The target is a carrier domain-containing protein from Paenibacillus.

Target sequence: MNQTAMEAVIIEHVKQILPQQIEIEPTTKLLETGIDSMSFIRLVVLLEEAFNIVIEDEEILLENFTSVETIRNLIQKCLDSKQ

Starting nanobody, numbered sequentially along its chain: EVQLVESGGGLVQPGRSLTLSCAASGFTVSGNITGWYRQAPGKQRELVAAIYGSKTIYADSVKGRFTISRDNAKNSIYLQMNSLRPEDTALYYCAAPIMAEDKMYWGQGTQVTVSS

A model of the two together, with the target as the first chain:
Amino acid sequence: MNQTAMEAVIIEHVKQILPQQIEIEPTTKLLETGIDSMSFIRLVVLLEEAFNIVIEDEEILLENFTSVETIRNLIQKCLDSKQ
Amino acid sequence: EVQLVESGGGLVQPGRSLTLSCAASGFTVSGNITGWYRQAPGKQRELVAAIYGSKTIYADSVKGRFTISRDNAKNSIYLQMNSLRPEDTALYYCAAPIMAEDKMYWGQGTQVTVSS
Repeated sequence: MNQTAMEAVIIEHVKQILPQQIEIEPTTKLLETGIDSMSFIRLVVLLEEAFNIVIEDEEILLENFTSVETIRNLIQKCLDSKQ
Repeated sequence: EVQLVESGGGLVQPGRSLTLSCAASGFTVSGNITGWYRQAPGKQRELVAAIYGSKTIYADSVKGRFTISRDNAKNSIYLQMNSLRPEDTALYYCAAPIMAEDKMYWGQGTQVTVSS
């Protein structure tokens, strides 16, 4: 799956935890959208299911969820280590 | 009535540890997102850690030093704070977003002060 396709799937799931309907771009700073910080834990579960990955506990950090682009990097890292 | 009651705060020296407790009533911690926020004077309230099912999330600044846990039988969550630093000084709040009510519930907070 290329970067644009991954980002589209990630955006689809981020919209499920958004408090309001807004447009999300890969560089949008997600904490500035009104998403409650705790809601990112729901996003982790959604992304694990969508990409068939396990995000290790040590990777579940707010810094890895600052934007769709940052989340894509984390997911790619998880996919690369899947063997 | 939803209530969250924190305890365990105090004055400690840098490098030491504390355990915070939060007793919940009016909802079950096992079925809800629950966690800890903190607020230092003059700063915005920030997430420290949260737990939901088997997953946890931590702020970058506490990674590797703090551990959130849950005891379903006691309907409580805990925050183990190791290697405390002066910048961890804050009022720590237990919090739960109850999505059926579209509302965030907060405890009264417990003060943690890390100073020589």

All structures and outcomes here are computed predictions rather than measurements, so real binding may differ.

## Tryptophan at 35

The binder's G35, in CDR1, only grazes target M38. What happens when G35W puts a large aromatic side chain there?

The design underperforms the starting sequence in silico by a wide margin, and no reliable binding pose emerges. There is probably too little room for tryptophan, either against the target or within the nanobody itself. The starting sequence remains the current lead.

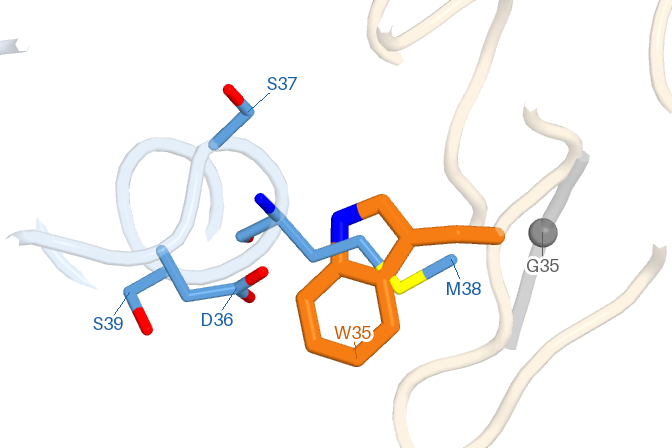
G35W laid onto the starting pose near target D36, S37, M38 and S39, with the old residue gray, the new one orange and the target's residues blue. Only one of the repeated predictions is pictured each time, with dashes for its possible hydrogen bonds; some don't hold up in repeat predictions, and the text doesn't count them.

## Leucine at 57

In CDR2, binder I57 rests against target I41 and I60. Does it matter if I57L moves the side chain's branch point?

It does: this design outperforms the start in silico and becomes the current lead. L57 keeps those contacts and also reaches target L61 and L62. Elsewhere, binder K55 picks up target I60, while binder I33 loses target R42. Leucine and isoleucine are the same size, so the gain likely comes from a shape better matched to this hydrophobic patch.

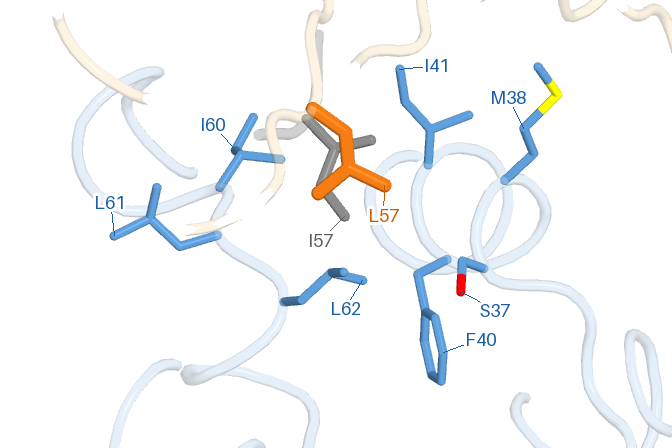
I57L among target S37, M38, F40, I41, I60, L61 and L62.

## Arginine at 55

Binder K55, also in CDR2, forms a salt bridge with target E48, hydrogen bonds to the backbone of target I55 and lies against target I41 and I60. How does K55R, which keeps the positive charge, compare?

It underperforms the current lead in silico, so lysine stays. R55 retains the polar contacts and adds a salt bridge to target D57, but no longer touches I60. Binder M99 also gains contact with target R42. The added charge pair may not make up for a poorer fit of arginine's broad tip.

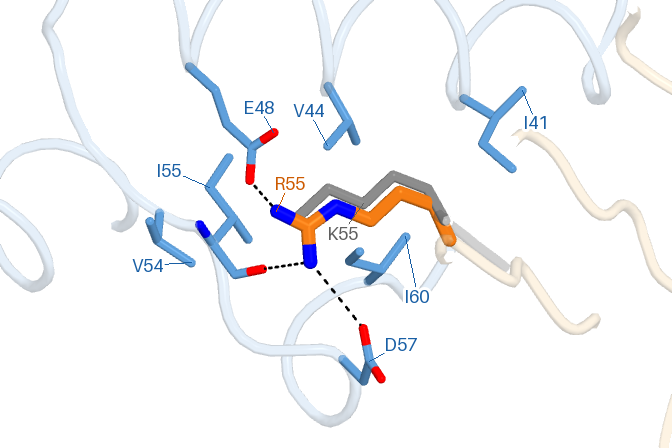
K55R with target I41, V44, E48, I55, D57 and I60.

## Leucine at 33, glycine at 52

Binder I33 in CDR1 contacts target M38 and I41, and binder Y52 in CDR2 contacts target I41 and V45. What comes of combining I33L with Y52G?

The pair outperforms the current lead in silico, and both mutations are carried forward. L33 touches target M38, I41 and R42, whereas G52 merely brushes I41. Binder M99 gains contact with target R42, and binder K55 lets go of target I60 and the backbone of target I55. Removing the ring may let the binder settle differently against the target helix, although this design alone cannot divide the credit.

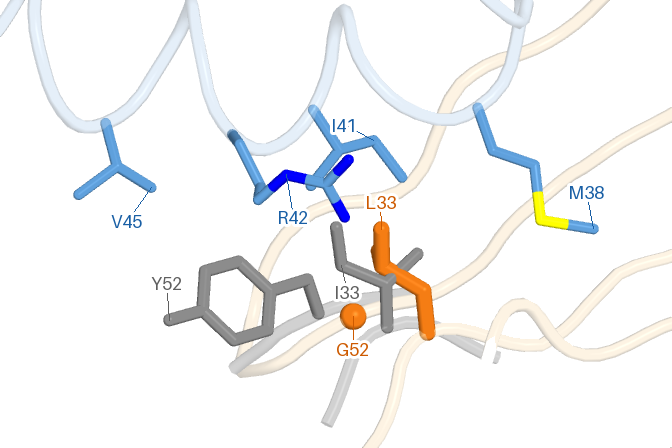
I33L and Y52G beside target M38, I41, R42 and V45.

## Tyrosine at 52

Binder G52 makes little contact with target I41. What if G52Y restores the tyrosine while L33 stays?

In silico, the result underperforms the current lead heavily. Y52 sits against target I41 and V45, but binder K55 loses target V44, and binder D60 loses its hydrogen bond to the backbone of target E63. Glycine therefore matters when leucine occupies 33, perhaps because a side chain at 52 pushes the rest of the interface out of position.

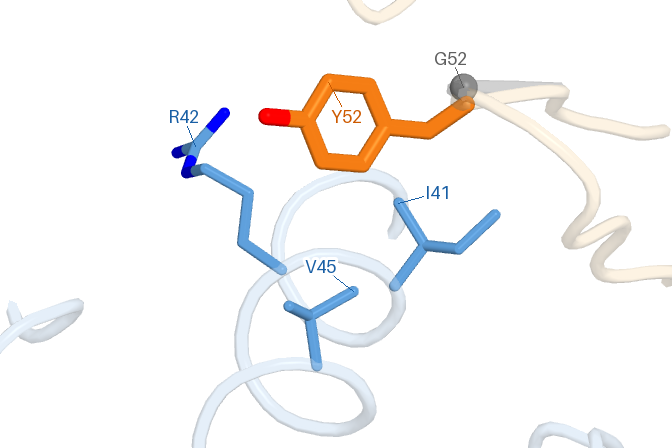
G52Y next to target I41, R42 and V45.

## Proline at 33, arginine at 55

Binder L33 lies against target M38, I41 and R42, while binder K55 touches target V44 and pairs with E48. How do L33P and K55R fare together?

They fall far short, underperforming in silico with no dependable pose. Proline could distort CDR1 as well as remove leucine's reach. However, K55R was already unfavorable in an earlier background, so the loss cannot be pinned on proline alone.

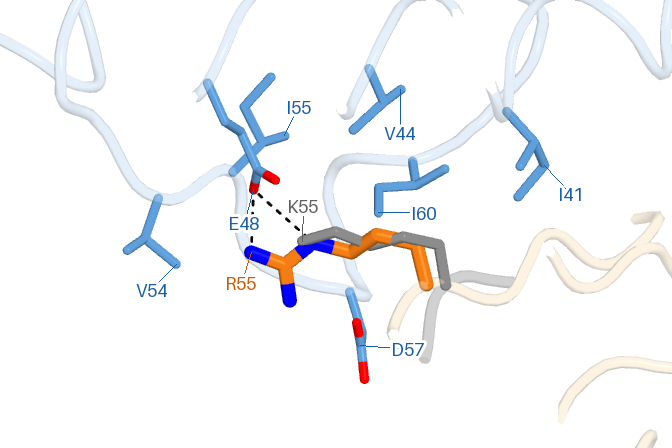
The K55R mutation of this pair, with target I41, V44, E48, I55, D57 and I60.

## Valine at 58

Binder Y58 in CDR2 makes backbone-to-backbone hydrogen bonds with target I60 and L62. What does Y58V do to a contact made through the main chain?

The design underperforms in silico and is set aside. V58 keeps the bond to target I60 but loses the one to L62, even as binder K55 regains target I60 and the backbone of target I55. Valine branches close to the main chain and may shift it enough to disturb the pairing.

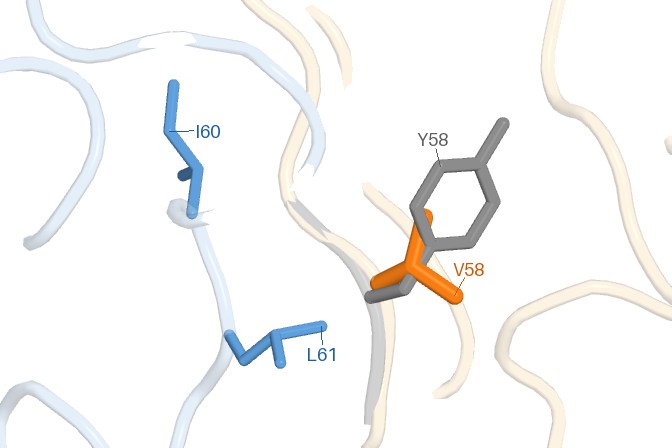
Y58V alongside target I60 and L61.

## Phenylalanine at 57

Binder L57 nestles among target I41, I60, L61 and L62. How does this hydrophobic patch respond to L57F?

Phenylalanine underperforms leucine by a long way in silico, and the binder can no longer be placed with confidence. Hydrophobicity alone seems insufficient here: a rigid, flat ring is probably the wrong size and shape for the space leucine fills.

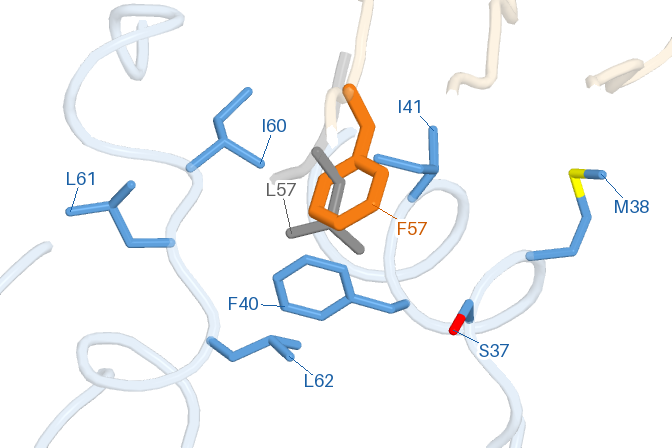
L57F amid target S37, M38, F40, I41, I60, L61 and L62.

## Alanine at 33, arginine at 55

The binder's L33 spans target M38, I41 and R42, and its K55 meets target V44 and E48. What follows from L33A together with K55R?

This combination greatly underperforms the current lead in silico and yields no trustworthy pose. Alanine is presumably too short to cover the surface that leucine does, though the arginine may share the blame.

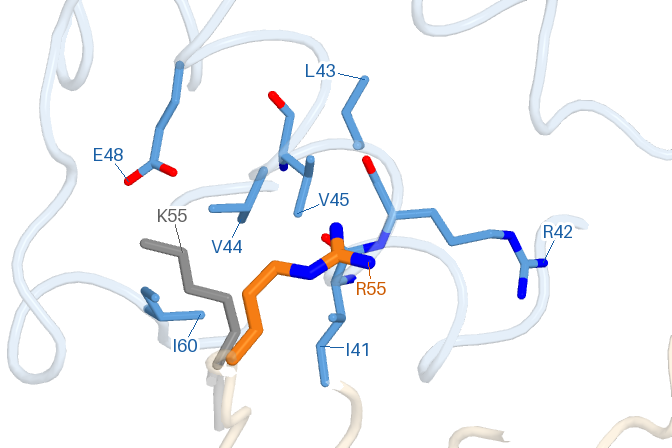
The K55R mutation of this pair, laid onto the current lead's pose near target I41, R42, V44, V45, E48 and I60.

## Tryptophan at 33

Target M38, I41 and R42 all contact binder L33. What is the effect of enlarging that residue with L33W alone?

The design underperforms sharply in silico, leaving the binding pose unresolved. With no accompanying mutation, the loss belongs to position 33. Tryptophan likely crowds the target helix at a spot suited to a medium-sized aliphatic side chain.

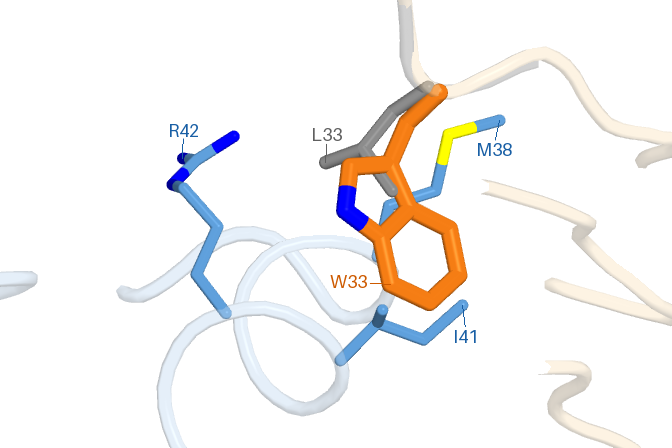
L33W overlaid on the current lead's pose, with target M38, I41 and R42.

## Proline at 52, arginine at 57

Binder G52 skims target I41, and binder L57 contacts target I41, I60, L61 and L62. Where do G52P and L57R take the design?

Together they underperform the current lead by a large margin in silico, and no convincing complex is predicted. Either could be responsible. Proline restricts a backbone that glycine left flexible, and arginine brings a charge into a hydrophobic patch.

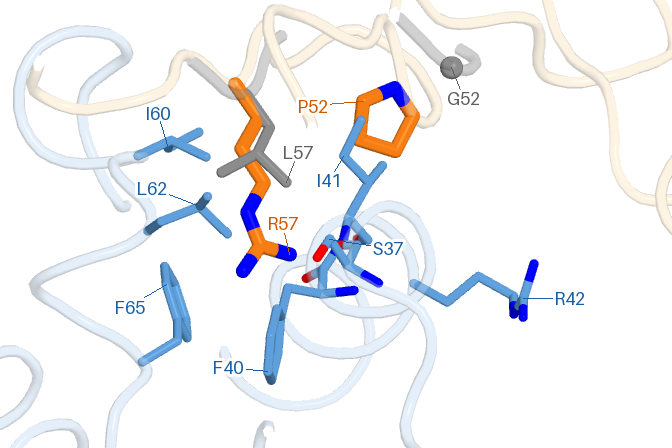
G52P and L57R laid onto the current lead's pose near target S37, F40, I41, R42, I60, L62 and F65.

## Isoleucine at 55

Binder K55 has both a nonpolar contact with target V44 and a salt bridge with target E48. What if K55I makes the side chain purely hydrophobic?

It underperforms severely in silico, without a reliable pose. Isoleucine is shorter than lysine and cannot pair with a carboxylate, which suggests that reaching E48 is an important part of this position's job.

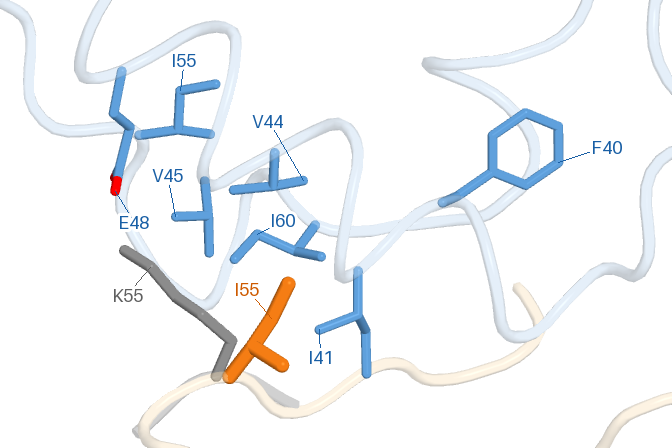
K55I placed on the current lead's pose among target F40, I41, V44, V45, E48, I55 and I60.

## Valine at 33, leucine at 51

Binder L33 covers target M38, I41 and R42, whereas binder I51 in CDR2 hardly meets target I41. How do the conservative mutations L33V and I51L play out?

In silico the design underperforms by a wide gap, and its pose is uncertain. Valine may lack the reach needed at 33, or leucine at 51 may alter how CDR2 is supported. The effects cannot be separated here.

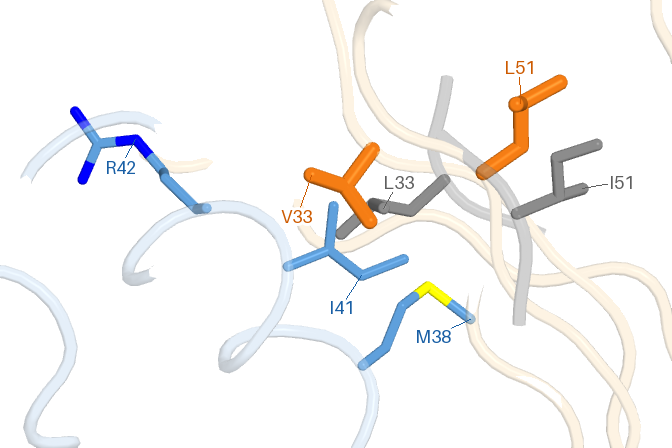
L33V and I51L with target M38, I41 and R42.

## Tyrosine at 55

Binder K55 runs past target V44 to pair with E48. Can K55Y, offering a ring and a hydroxyl, fill the same role?

Apparently not, as it strongly underperforms in silico and gives no credible pose. Tyrosine can donate a hydrogen bond, but it lacks the positive charge and slim, flexible chain that probably suit lysine to this site.

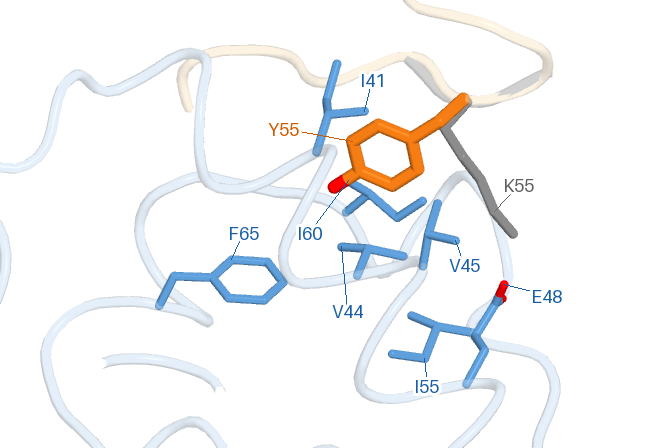
K55Y superimposed on the current lead's pose, with target I41, V44, V45, E48, I55, I60 and F65.

## Glutamate at 97

In CDR3, binder P97 leans on target M38. What happens when P97E introduces a negative charge?

The design outperforms the current lead in silico and takes its place. E97 forms a salt bridge with target R42 and a hydrogen bond with target S39, and binder M104 gains contacts with target D36 and M38. There are costs: E97 sits near the like-charged D36, and binder Y37 loses its hydrogen bond to that residue. The new polar contacts plausibly outweigh these, and removing proline may also free the loop to adjust.

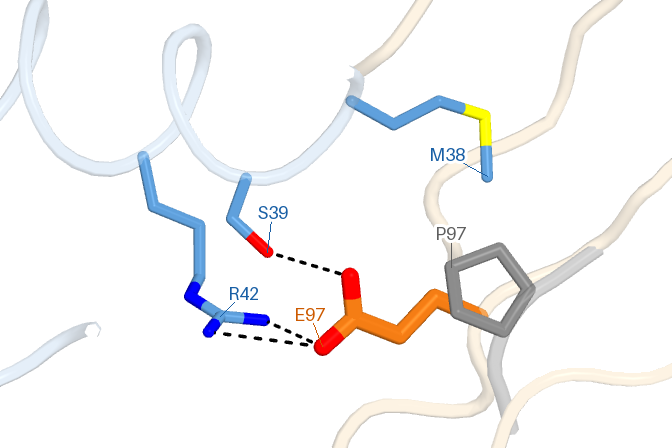
P97E beside target M38, S39 and R42.

## Histidine at 55

In the current lead, binder K55 touches target I41 and V44 and keeps its salt bridge to E48. How does K55H measure up?

Histidine underperforms lysine in silico and is not kept. H55 contacts target V44 and I60 and hydrogen bonds to target E48 and D57, but the salt bridge and the I41 contact are gone. Histidine is mostly neutral at physiological pH, so its hydrogen bonds probably replace the charge pair only in part.

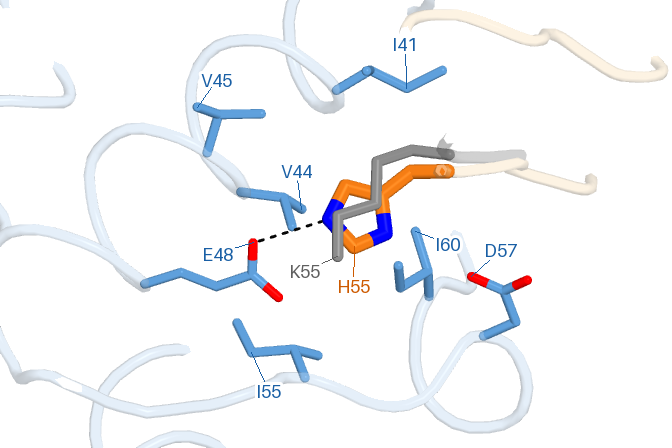
K55H with target I41, V44, V45, E48, I55, D57 and I60.

## Isoleucine at 52, valine at 56

Binder G52 has only a glancing contact with target I41, as does binder T56 with target I41 and I60. What do the more hydrophobic G52I and T56V bring?

The design underperforms drastically in silico. I52 presses against target I41, while V56 remains barely involved. Binder L47 trades target L62 for M38, binder K55 trades target V44 for a hydrogen bond to the backbone of target I55, and binder Y58 loses its backbone bond to target I60. As with tyrosine, bulk at 52 may displace the neighboring contacts, though T56V could contribute.

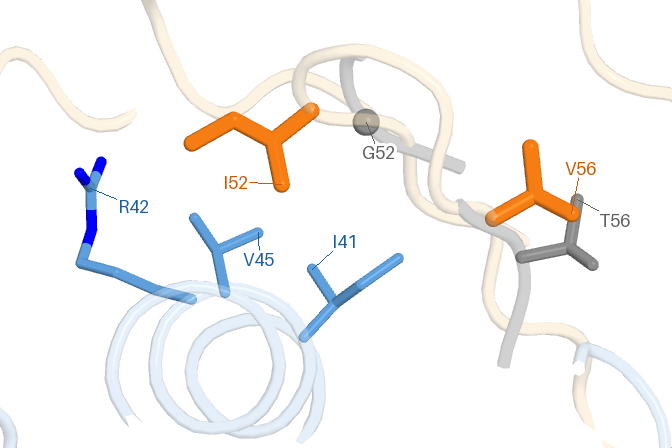
G52I and T56V near target I41, R42 and V45.

## Arginine at 35

Binder G35 lies just within reach of target M38. How does the long, charged side chain of G35R do there?

It underperforms the current lead substantially in silico, and no pose can be assigned with confidence. Arginine and tryptophan differ in chemistry but are both large, so lack of space is the simplest explanation for their shared result.

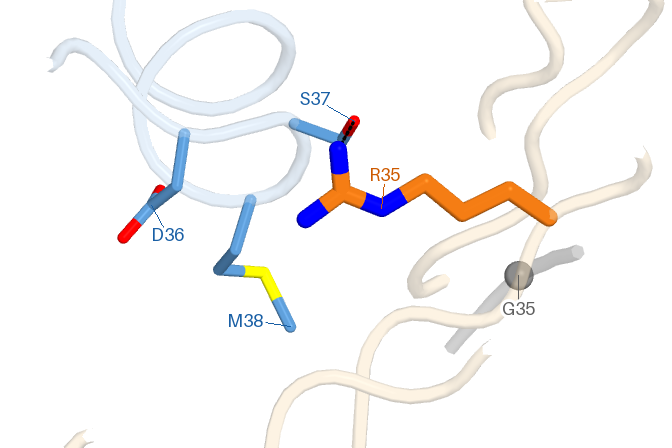
G35R next to target D36, S37 and M38.

## Tryptophan at 95

At the base of CDR3, binder A95 scarcely contacts target M38. What does A95W change?

This design underperforms by a great deal in silico and is dropped. With no reliable pose, there are no contacts to explain the result, but the ring may crowd M38 or the binder's own neighboring residues.

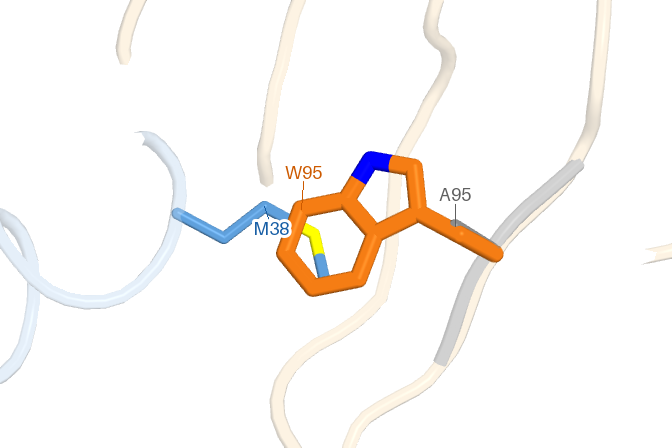
A95W laid onto the current lead's pose beside target M38.

## The best design and what the target wants

The best design carries I33L, Y52G, I57L and P97E. It far outperforms the start in silico, and its interface is predicted with confidence.

Its sequence: EVQLVESGGGLVQPGRSLTLSCAASGFTVSGNLTGWYRQAPGKQRELVAAIGGSKTLYADSVKGRFTISRDNAKNSIYLQMNSLRPEDTALYYCAAEIMAEDKMYWGQGTQVTVSS

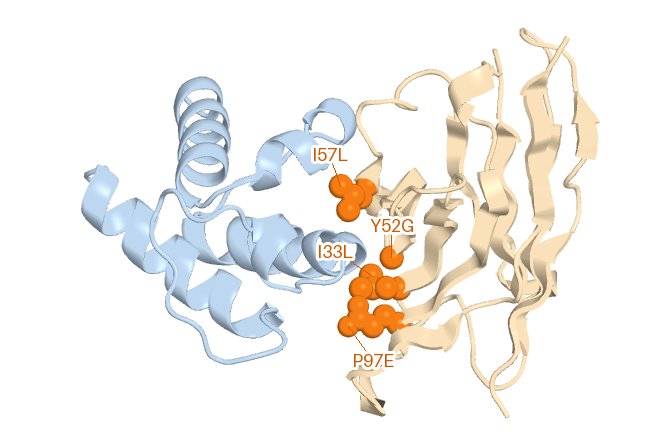
The whole final complex, with the target pale blue, the binder pale orange and the side chains that differ from the start as orange spheres.

The predictions favor a binder that covers the target's hydrophobic surface with medium-sized aliphatic side chains: leucine at 33 against target M38, I41 and R42, and leucine at 57 against target I41, I60, L61 and L62. Binder Y37, A50 and M104 also surround target M38, and binder L47 meets target S37 and L62, though none of these binder positions was varied. Tyrosine is preferred to valine at 58, where the backbone pairs with target I60 and L62.

Around that surface, the predictions favor complementary charges: glutamate at binder 97 for target R42 and S39, and lysine at binder 55 for target E48. No replacement tried at 55 matches lysine, not even arginine.

They also favor keeping binder G35, G52 and A95 small, so a residue that makes little contact is not necessarily a gap to fill. The changes to avoid are bulk at those positions, large aromatic rings at 33 and 57, and loss of the positive charge at 55.